# Redesigning a nanobody against a KilAC domain protein

The target was a phage antirepressor KilAC domain-containing protein from Eubacteriales: MNQIASSKNSLLVREVAKVISKSNGIIIGEKRLYEKLRVWGLVFKNSTEPKQFAVEKGYLETVEGTRETSTGVFTYRTTRVTGKGQEYILKRLLKEEEEQLSMLS

The starting binder was a nanobody: QVQLVESGGGLVQAGDSLRLSCAASGRTSSISAMAWFRQAPGKEREFVAAIRLITGITYYADSVRGRFTISKDNAKNTVNLRMNSLKSEDTAIYYCAALRSYDDDDDGGGIEIIYWGQGTQVTVSS

Folding the sequences together gives this model.
């Protein structure tokens, strides 16, 4: 069972999209989910980098890695979604779907 | 290839309860949710309630929240709408609809109606 707010249980945005699609029947891919994160103010525009608000609320985190190339050692940063962030995203997606259903007709 | 058949409509008095049912038959594998819509005379058709078939998550229009309950019976492949505390404003033709969720990279993801039932009349007299 996933522990709420544990960084050990964090997922890539792509993985969150797959989990939500399987678990809740909301069809959403990584590209679309990132677009929503930007609109909601959790990620910088034209970027995958979390905004400070998202990190402070405990929704998103950045994991640093290194890679060795012929020209040197480079660092890279990967955005991950915490358990708390996954819950927030799901709740917000369900609310948006409710609004969409109300506009069908 | 899906047929939706509504039943349970009728004439009732304000304050009464009524239960509508929608039976789905055929190739239902593409259906992610079932919903009720209604259309009163001279008005546009409007959303009433929906239920996701796998998860059981329910949605309601504000005008019916707390009075109507949508539920599913997987064994009978049916979706029900229990309507309590009916008002004259609830008078309408009620349509069952089958919905599919999708993700379209060009237009974004969403939910769309793919099949409609024939409708059943509900009339609430004061």
């Amino acid at each position: 069972m996933n522990q709420i707010a544990s960084s050990k249980n964090s997922l890539l945005v792509r993985e969150v999209a797959k989990v939500i699609s399987k678990s809740n029947g909301i069809i959403i891919g990584e590209k679309r989910l990132y677009e929503k994160l930007r609109v909601w103010g959790l990620v910088f525009k034209n970027s995958t980098e979390p905004k400070q608000f998202a990190v402070e609320k405990g929704y998103l985190e950045t994991v640093e890695g290194t890679r060795e190339t012929s020209t040197g050692v480079f660092t890279y940063r990967t955005t991950r979604v915490t358990g708390k962030g996954q819950e927030y995203i799901l709740k917000r997606l369900l609310k948006e779907e409710e609004e969409q259903l109300s506009m069908l007709s | 290839q899906v047929q939706l058949v509504e039943s349970g409509g009728g004439l009732v008095q304000a304050g009464d309860s009524l239960r509508l049912s929608c039976a789905a038959s055929g190739r239902t594998s593409s259906i992610s949710a079932m919903a009720w819509f209604r259309q009163a005379p001279g008005k546009e058709r409007e959303f009433v309630a929906a239920i996701r078939l796998i998860t059981g998550i329910t949605y309601y229009a504000d005008s019916v929240r707390g009075r109507f309950t949508i539920s599913k019976d997987n064994a009978k492949n049916t979706v029900n709408l229990r309507m309590n505390s009916l008002k004259s404003e609830d008078t309408a033709i009620y349509y069952c609809a089958a919905l599919r969720s999708y993700d379209d990279d060009d237009d974004g993801g969403g939910i769309e109606i793919i099949y409609w039932g024939q409708g059943t009349q509900v009339t609430v007299s004061s």

The site spanned the target's G25–I28 loop, the helices flanking it, and a C-terminal helix carrying E97 and L101. The binder's CDR2 bridged the loop and the C-terminal helix, CDR3 touched both and reached target R32, and framework F37 and F47 covered the target's tail. Numbering is sequential along each chain, not by an antibody scheme.

Every structure and outcome here is a model's prediction, not an experimental result. Each mutant was built on the baseline, the best design up to that point.

## CDR2 and CDR3 across the site

My read on T55->D, D103->T and I113->K was a large predicted loss in affinity. No reliable pose emerged. In the baseline, binder T55 lay against target N24, D103 formed a salt bridge with target R32, and I113 covered target L104. Threonine cannot form that bridge, and lysine is a poor partner for leucine, but neither change was tested alone.

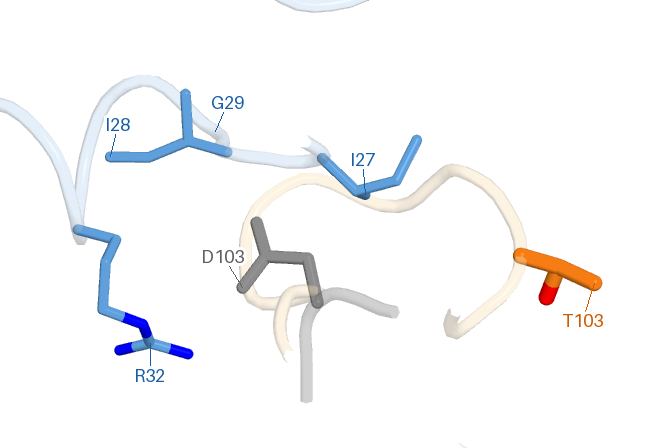
D103->T laid onto the earlier pose near target I27, I28, G29 and R32, with the old side chain gray, the new one orange and target residues blue. Each close-up shows one of several predicted models, with close polar atoms joined by dashes; the text goes by what most predictions agree on, which may be fewer bonds.

Binding-wise, the mutant with Y59->N, D104->A and G110->Q was predicted to be impaired. Its pose was uncertain. Binder Y59 had hydrogen-bonded to target E97 and rested on E98 and L101, a span probably too long for asparagine. Binder D104 had bonded to target R32 through its backbone, and G110 had only grazed target Q100.

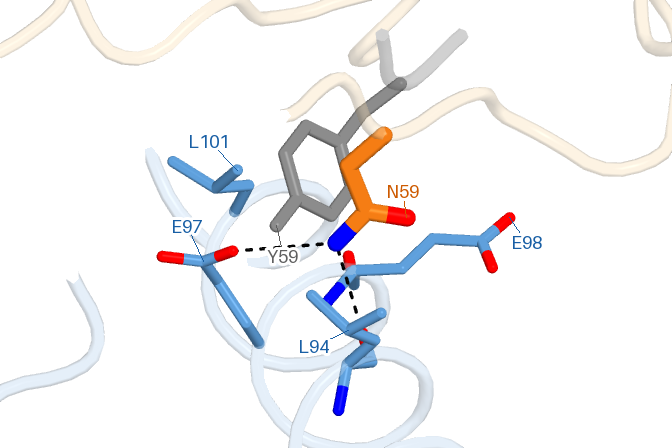
Y59->N beside target L94, E97, E98 and L101.

Relative to the baseline, Y102->F, G110->L and I111->L together were expected to bind worse. Again the model could not place the binder confidently. Of these CDR3 residues, only I111 had been well engaged, against target Q100 and L101. Filling in a flexible glycine may have strained the loop.

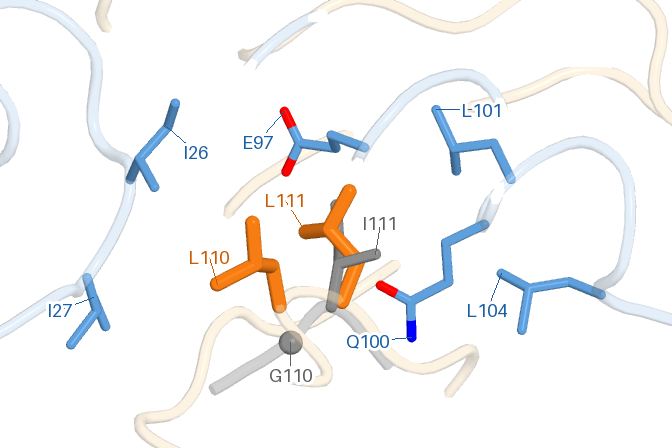
I111->L and G110->L with target I26, I27, E97, Q100, L101 and L104.

T55->L was predicted to leave the binder better able to bind, and it became the baseline. Like threonine, this CDR2 leucine lay against target N24. Binder R52 gained a hydrogen bond to the target's N24 backbone while losing its packing on G25, and binder S101 bonded to the target's I27 backbone. The benefit may therefore have been indirect.

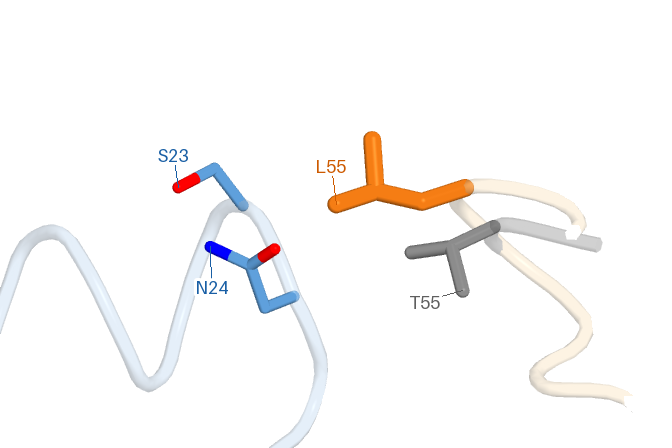
T55->L beside target S23 and N24.

## CDR1, the CDR3 tip and their neighbours

The combination of A33->L, D106->S and D107->G was a large predicted improvement, and all three were kept. In CDR1, leucine reached target E97, which alanine had not. The CDR3 aspartates had made no lasting contact, and their replacements only brushed the target around K31. Binder Y102 gained a backbone hydrogen bond to target R32. Better filling and a freer, less charged loop could both have helped.

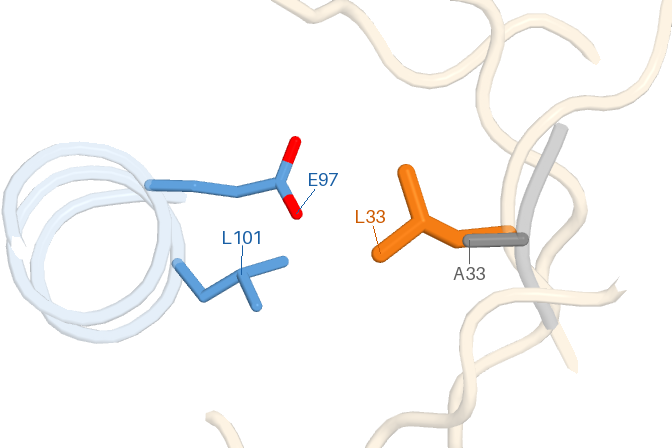
A33->L beside target E97 and L101.

I read L55->T with G107->W as a predicted loss in affinity. Binder position 55 still met target N24, but the tryptophan found no steady partner. Hydrogen bonds from binder S101 to target I27 and from binder Y102 to target R32 disappeared, suggesting that bulk at the tip disturbed CDR3.

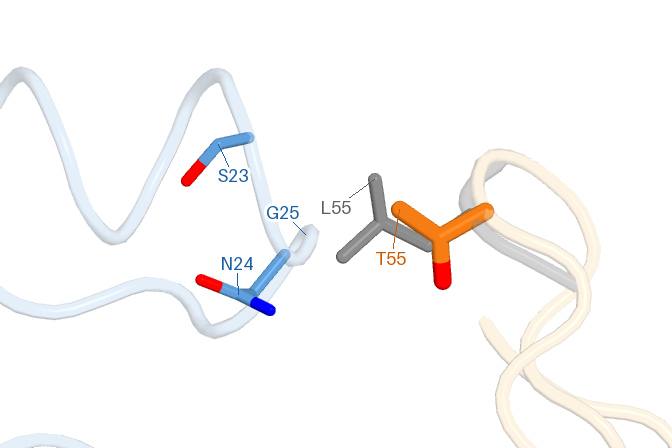
L55->T near target S23, N24 and G25, with the old binder laid onto the new pose.

In modelled binding, the I111->V mutant was about unchanged, so the baseline stood. Isoleucine had spread across target E97, Q100, L101 and L104. The shorter valine kept only Q100 but added a backbone hydrogen bond to it, which perhaps offset the lost packing.

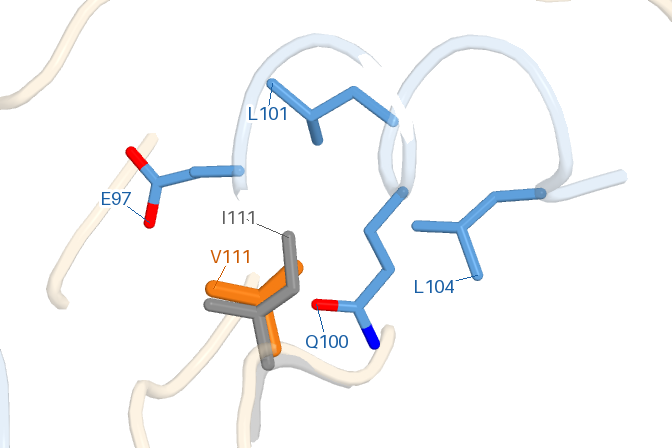
I111->V beside target E97, Q100, L101 and L104.

Against the baseline, L99->I with G107->N was predicted to bind far worse. Binder position 99 touched target L101 only lightly either way, and the asparagine made no stable contact. The same CDR3 hydrogen bonds vanished as with tryptophan at 107. Glycine there may permit a turn that other residues resist, though the branched isoleucine could also have been responsible.

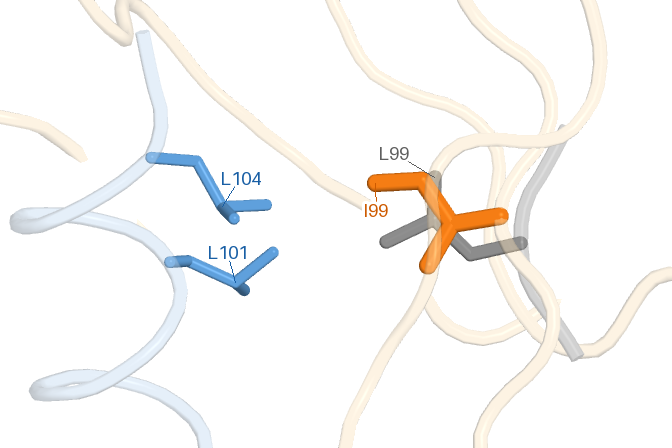
L99->I beside target L101 and L104.

## Between the target's loop and helices

D103->I with G109->L was expected to make the binder better able to bind, and both joined the baseline. Binder position 103 gave up its salt bridge with target R32 and its bond to the G29 backbone. Instead, isoleucine nestled against target I26, I28, R32 and K36 and paired backbones with I27. Binder L109 lay across target L93, E96, E97 and Q100. Charged side chains have nonpolar stems, which probably let these hydrophobic residues suit a polar-looking surface.

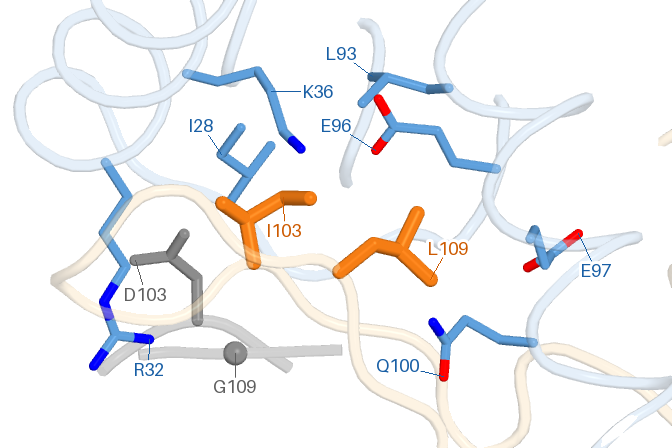
D103->I and G109->L among target I28, R32, K36, L93, E96, E97 and Q100, with the old binder laid onto the new pose.

The trio R52->Y, L55->M and S106->Y was a large predicted setback. No dependable pose was found. Binder L55 and S106 had been marginal, whereas R52 had linked the target's N24 backbone to a salt bridge with E97. Tyrosine lacks that charge, making it the leading suspect.

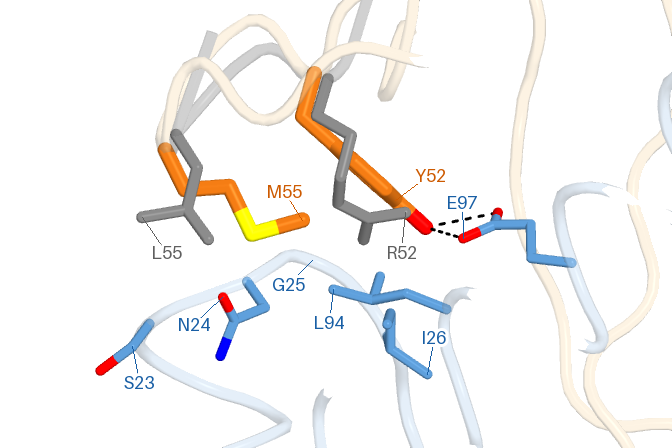
R52->Y and L55->M near target S23, N24, G25, I26, L94 and E97.

My read on L109->K was a steep drop in predicted affinity. Lysine might seem a match for target E96 and E97, but it formed no salt bridge and merely skimmed Q100. The leucine's packing was gone, and binder I103 lost its hold on target I26. This lone change suggested that the patch rewarded nonpolar coverage over opposite charge.

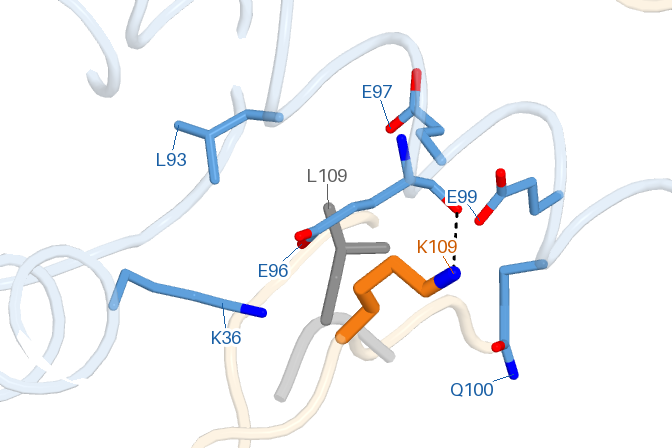
L109->K beside target K36, L93, E96, E97, E99 and Q100.

For binding, the mutant with L33->P, Y59->Q and I103->K was predicted to be severely impaired. It had no trustworthy pose. Binder L33 and Y59 had both engaged target E97, and I103 had sat against target R32 and K36, where lysine would probably be repelled. Proline might also have distorted CDR1.

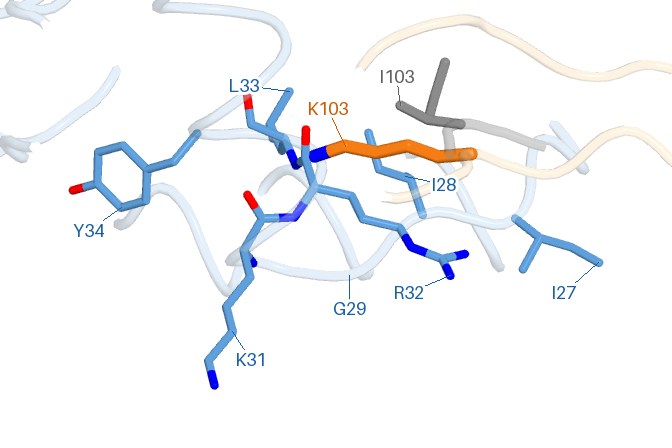
I103->K laid onto the earlier pose near target I27, I28, G29, K31, R32, L33 and Y34.

## Around target E97 and the G25 loop

Compared with the baseline, Y59->V with Y102->R was expected to bind worse. Valine still touched target E98 and L101 but had no hydroxyl to bond with E97. Arginine settled on target I27, yet brought its positive charge close to target R32. Either effect could have been costly.

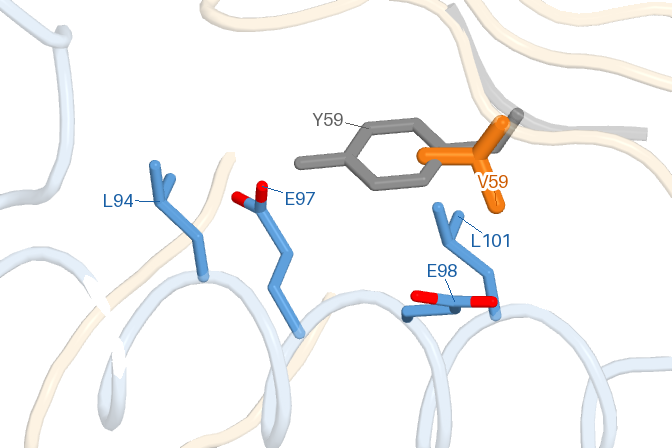
Y59->V beside target L94, E97, E98 and L101.

S32->N, L99->I and Y102->H were predicted to leave the binder much less able to bind. The CDR1 asparagine preserved serine's hydrogen bond to the target's G25 backbone, and the other two positions stayed peripheral. Binder R100 and S101 lost packing on target I27 and I26, respectively, but the contacts hardly explained so large a drop. L99->I had now appeared in two poor mutants, never alone.

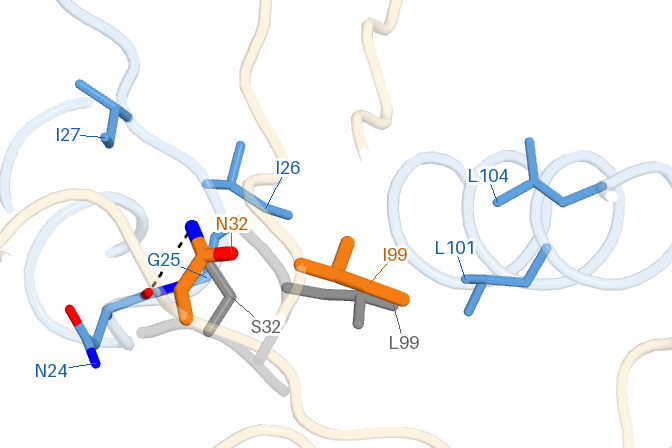
S32->N and L99->I with target N24, G25, I26, I27, L101 and L104.

Together, I54->K, L55->T and I113->V were a predicted improvement, and all were carried forward. Binder I54 had touched only target S23, while lysine stretched along K22 to G25 and hydrogen-bonded to the K22 backbone. Carbonyls at a helix's end suit a positive side chain, so this was a plausible source of the gain. Binder T55 made only slight contact and V113 nothing steady, and the earlier advantage of leucine at 55 may have depended on context.

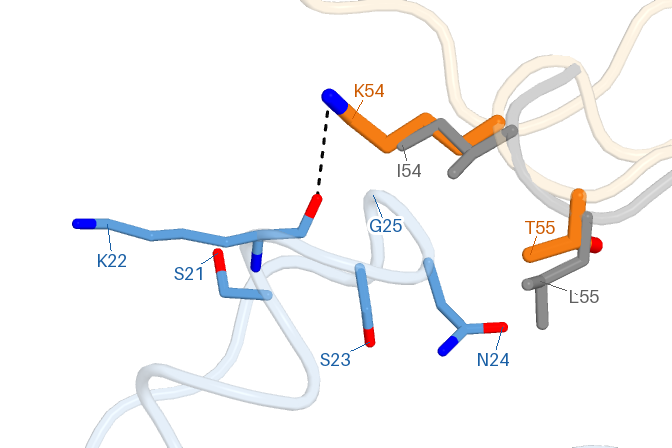
I54->K and L55->T beside target S21, K22, S23, N24 and G25.

I read R100->Y with L109->Y as a large loss in computed affinity. Binder Y100 still met target I27, and Y109 covered leucine's patch while adding a hydrogen bond to target E97. Elsewhere, binder K54 slipped off target K22 and G25, and binder L33 off target L101. The rings may have shifted the pose, though the local contacts did not explain the loss.

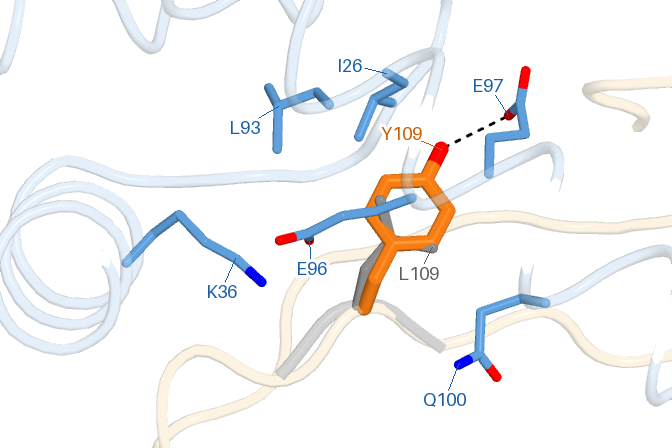
L109->Y beside target I26, K36, L93, E96, E97 and Q100.

## The whole interface

The best design was the baseline that took on I54->K, L55->T and I113->V: QVQLVESGGGLVQAGDSLRLSCAASGRTSSISLMAWFRQAPGKEREFVAAIRLKTGITYYADSVRGRFTISKDNAKNTVNLRMNSLKSEDTAIYYCAALRSYIDDSGGLGIEVIYWGQGTQVTVSS

It differed from the start by A33->L, I54->K, D103->I, D106->S, D107->G, G109->L and I113->V. It was predicted to bind far better, with a confidently modelled interface.

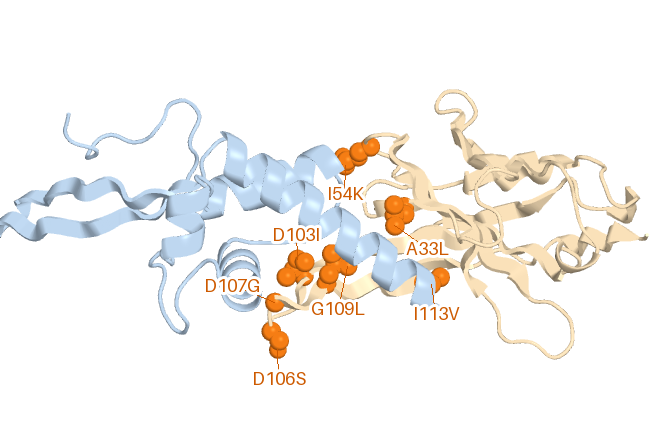
The final complex, with the target pale blue, the binder pale orange and side chains that differ from the start as orange spheres.

The predictions favored a binder that held both the target's loop and its C-terminal helix. On the loop side, they favored long, positive residues at binder 52 and 54 to bond with the target's backbone, and hydrophobic I103 against target I28, R32 and K36. Binder S101 and I103 paired backbones with target I27, while D105 supplied a salt bridge to target R32. Along the helix, they favored aliphatic residues at binder 33, 109 and 111, with R52 and Y59 as polar partners for target E97 and framework phenylalanines covering target L101 and L104.

The clearest thing to avoid was lysine at binder 109. With less certainty, because these changes came in groups, the predictions also disfavored replacing binder R52, Y59, L99 or G107, and bringing positive charge near target R32.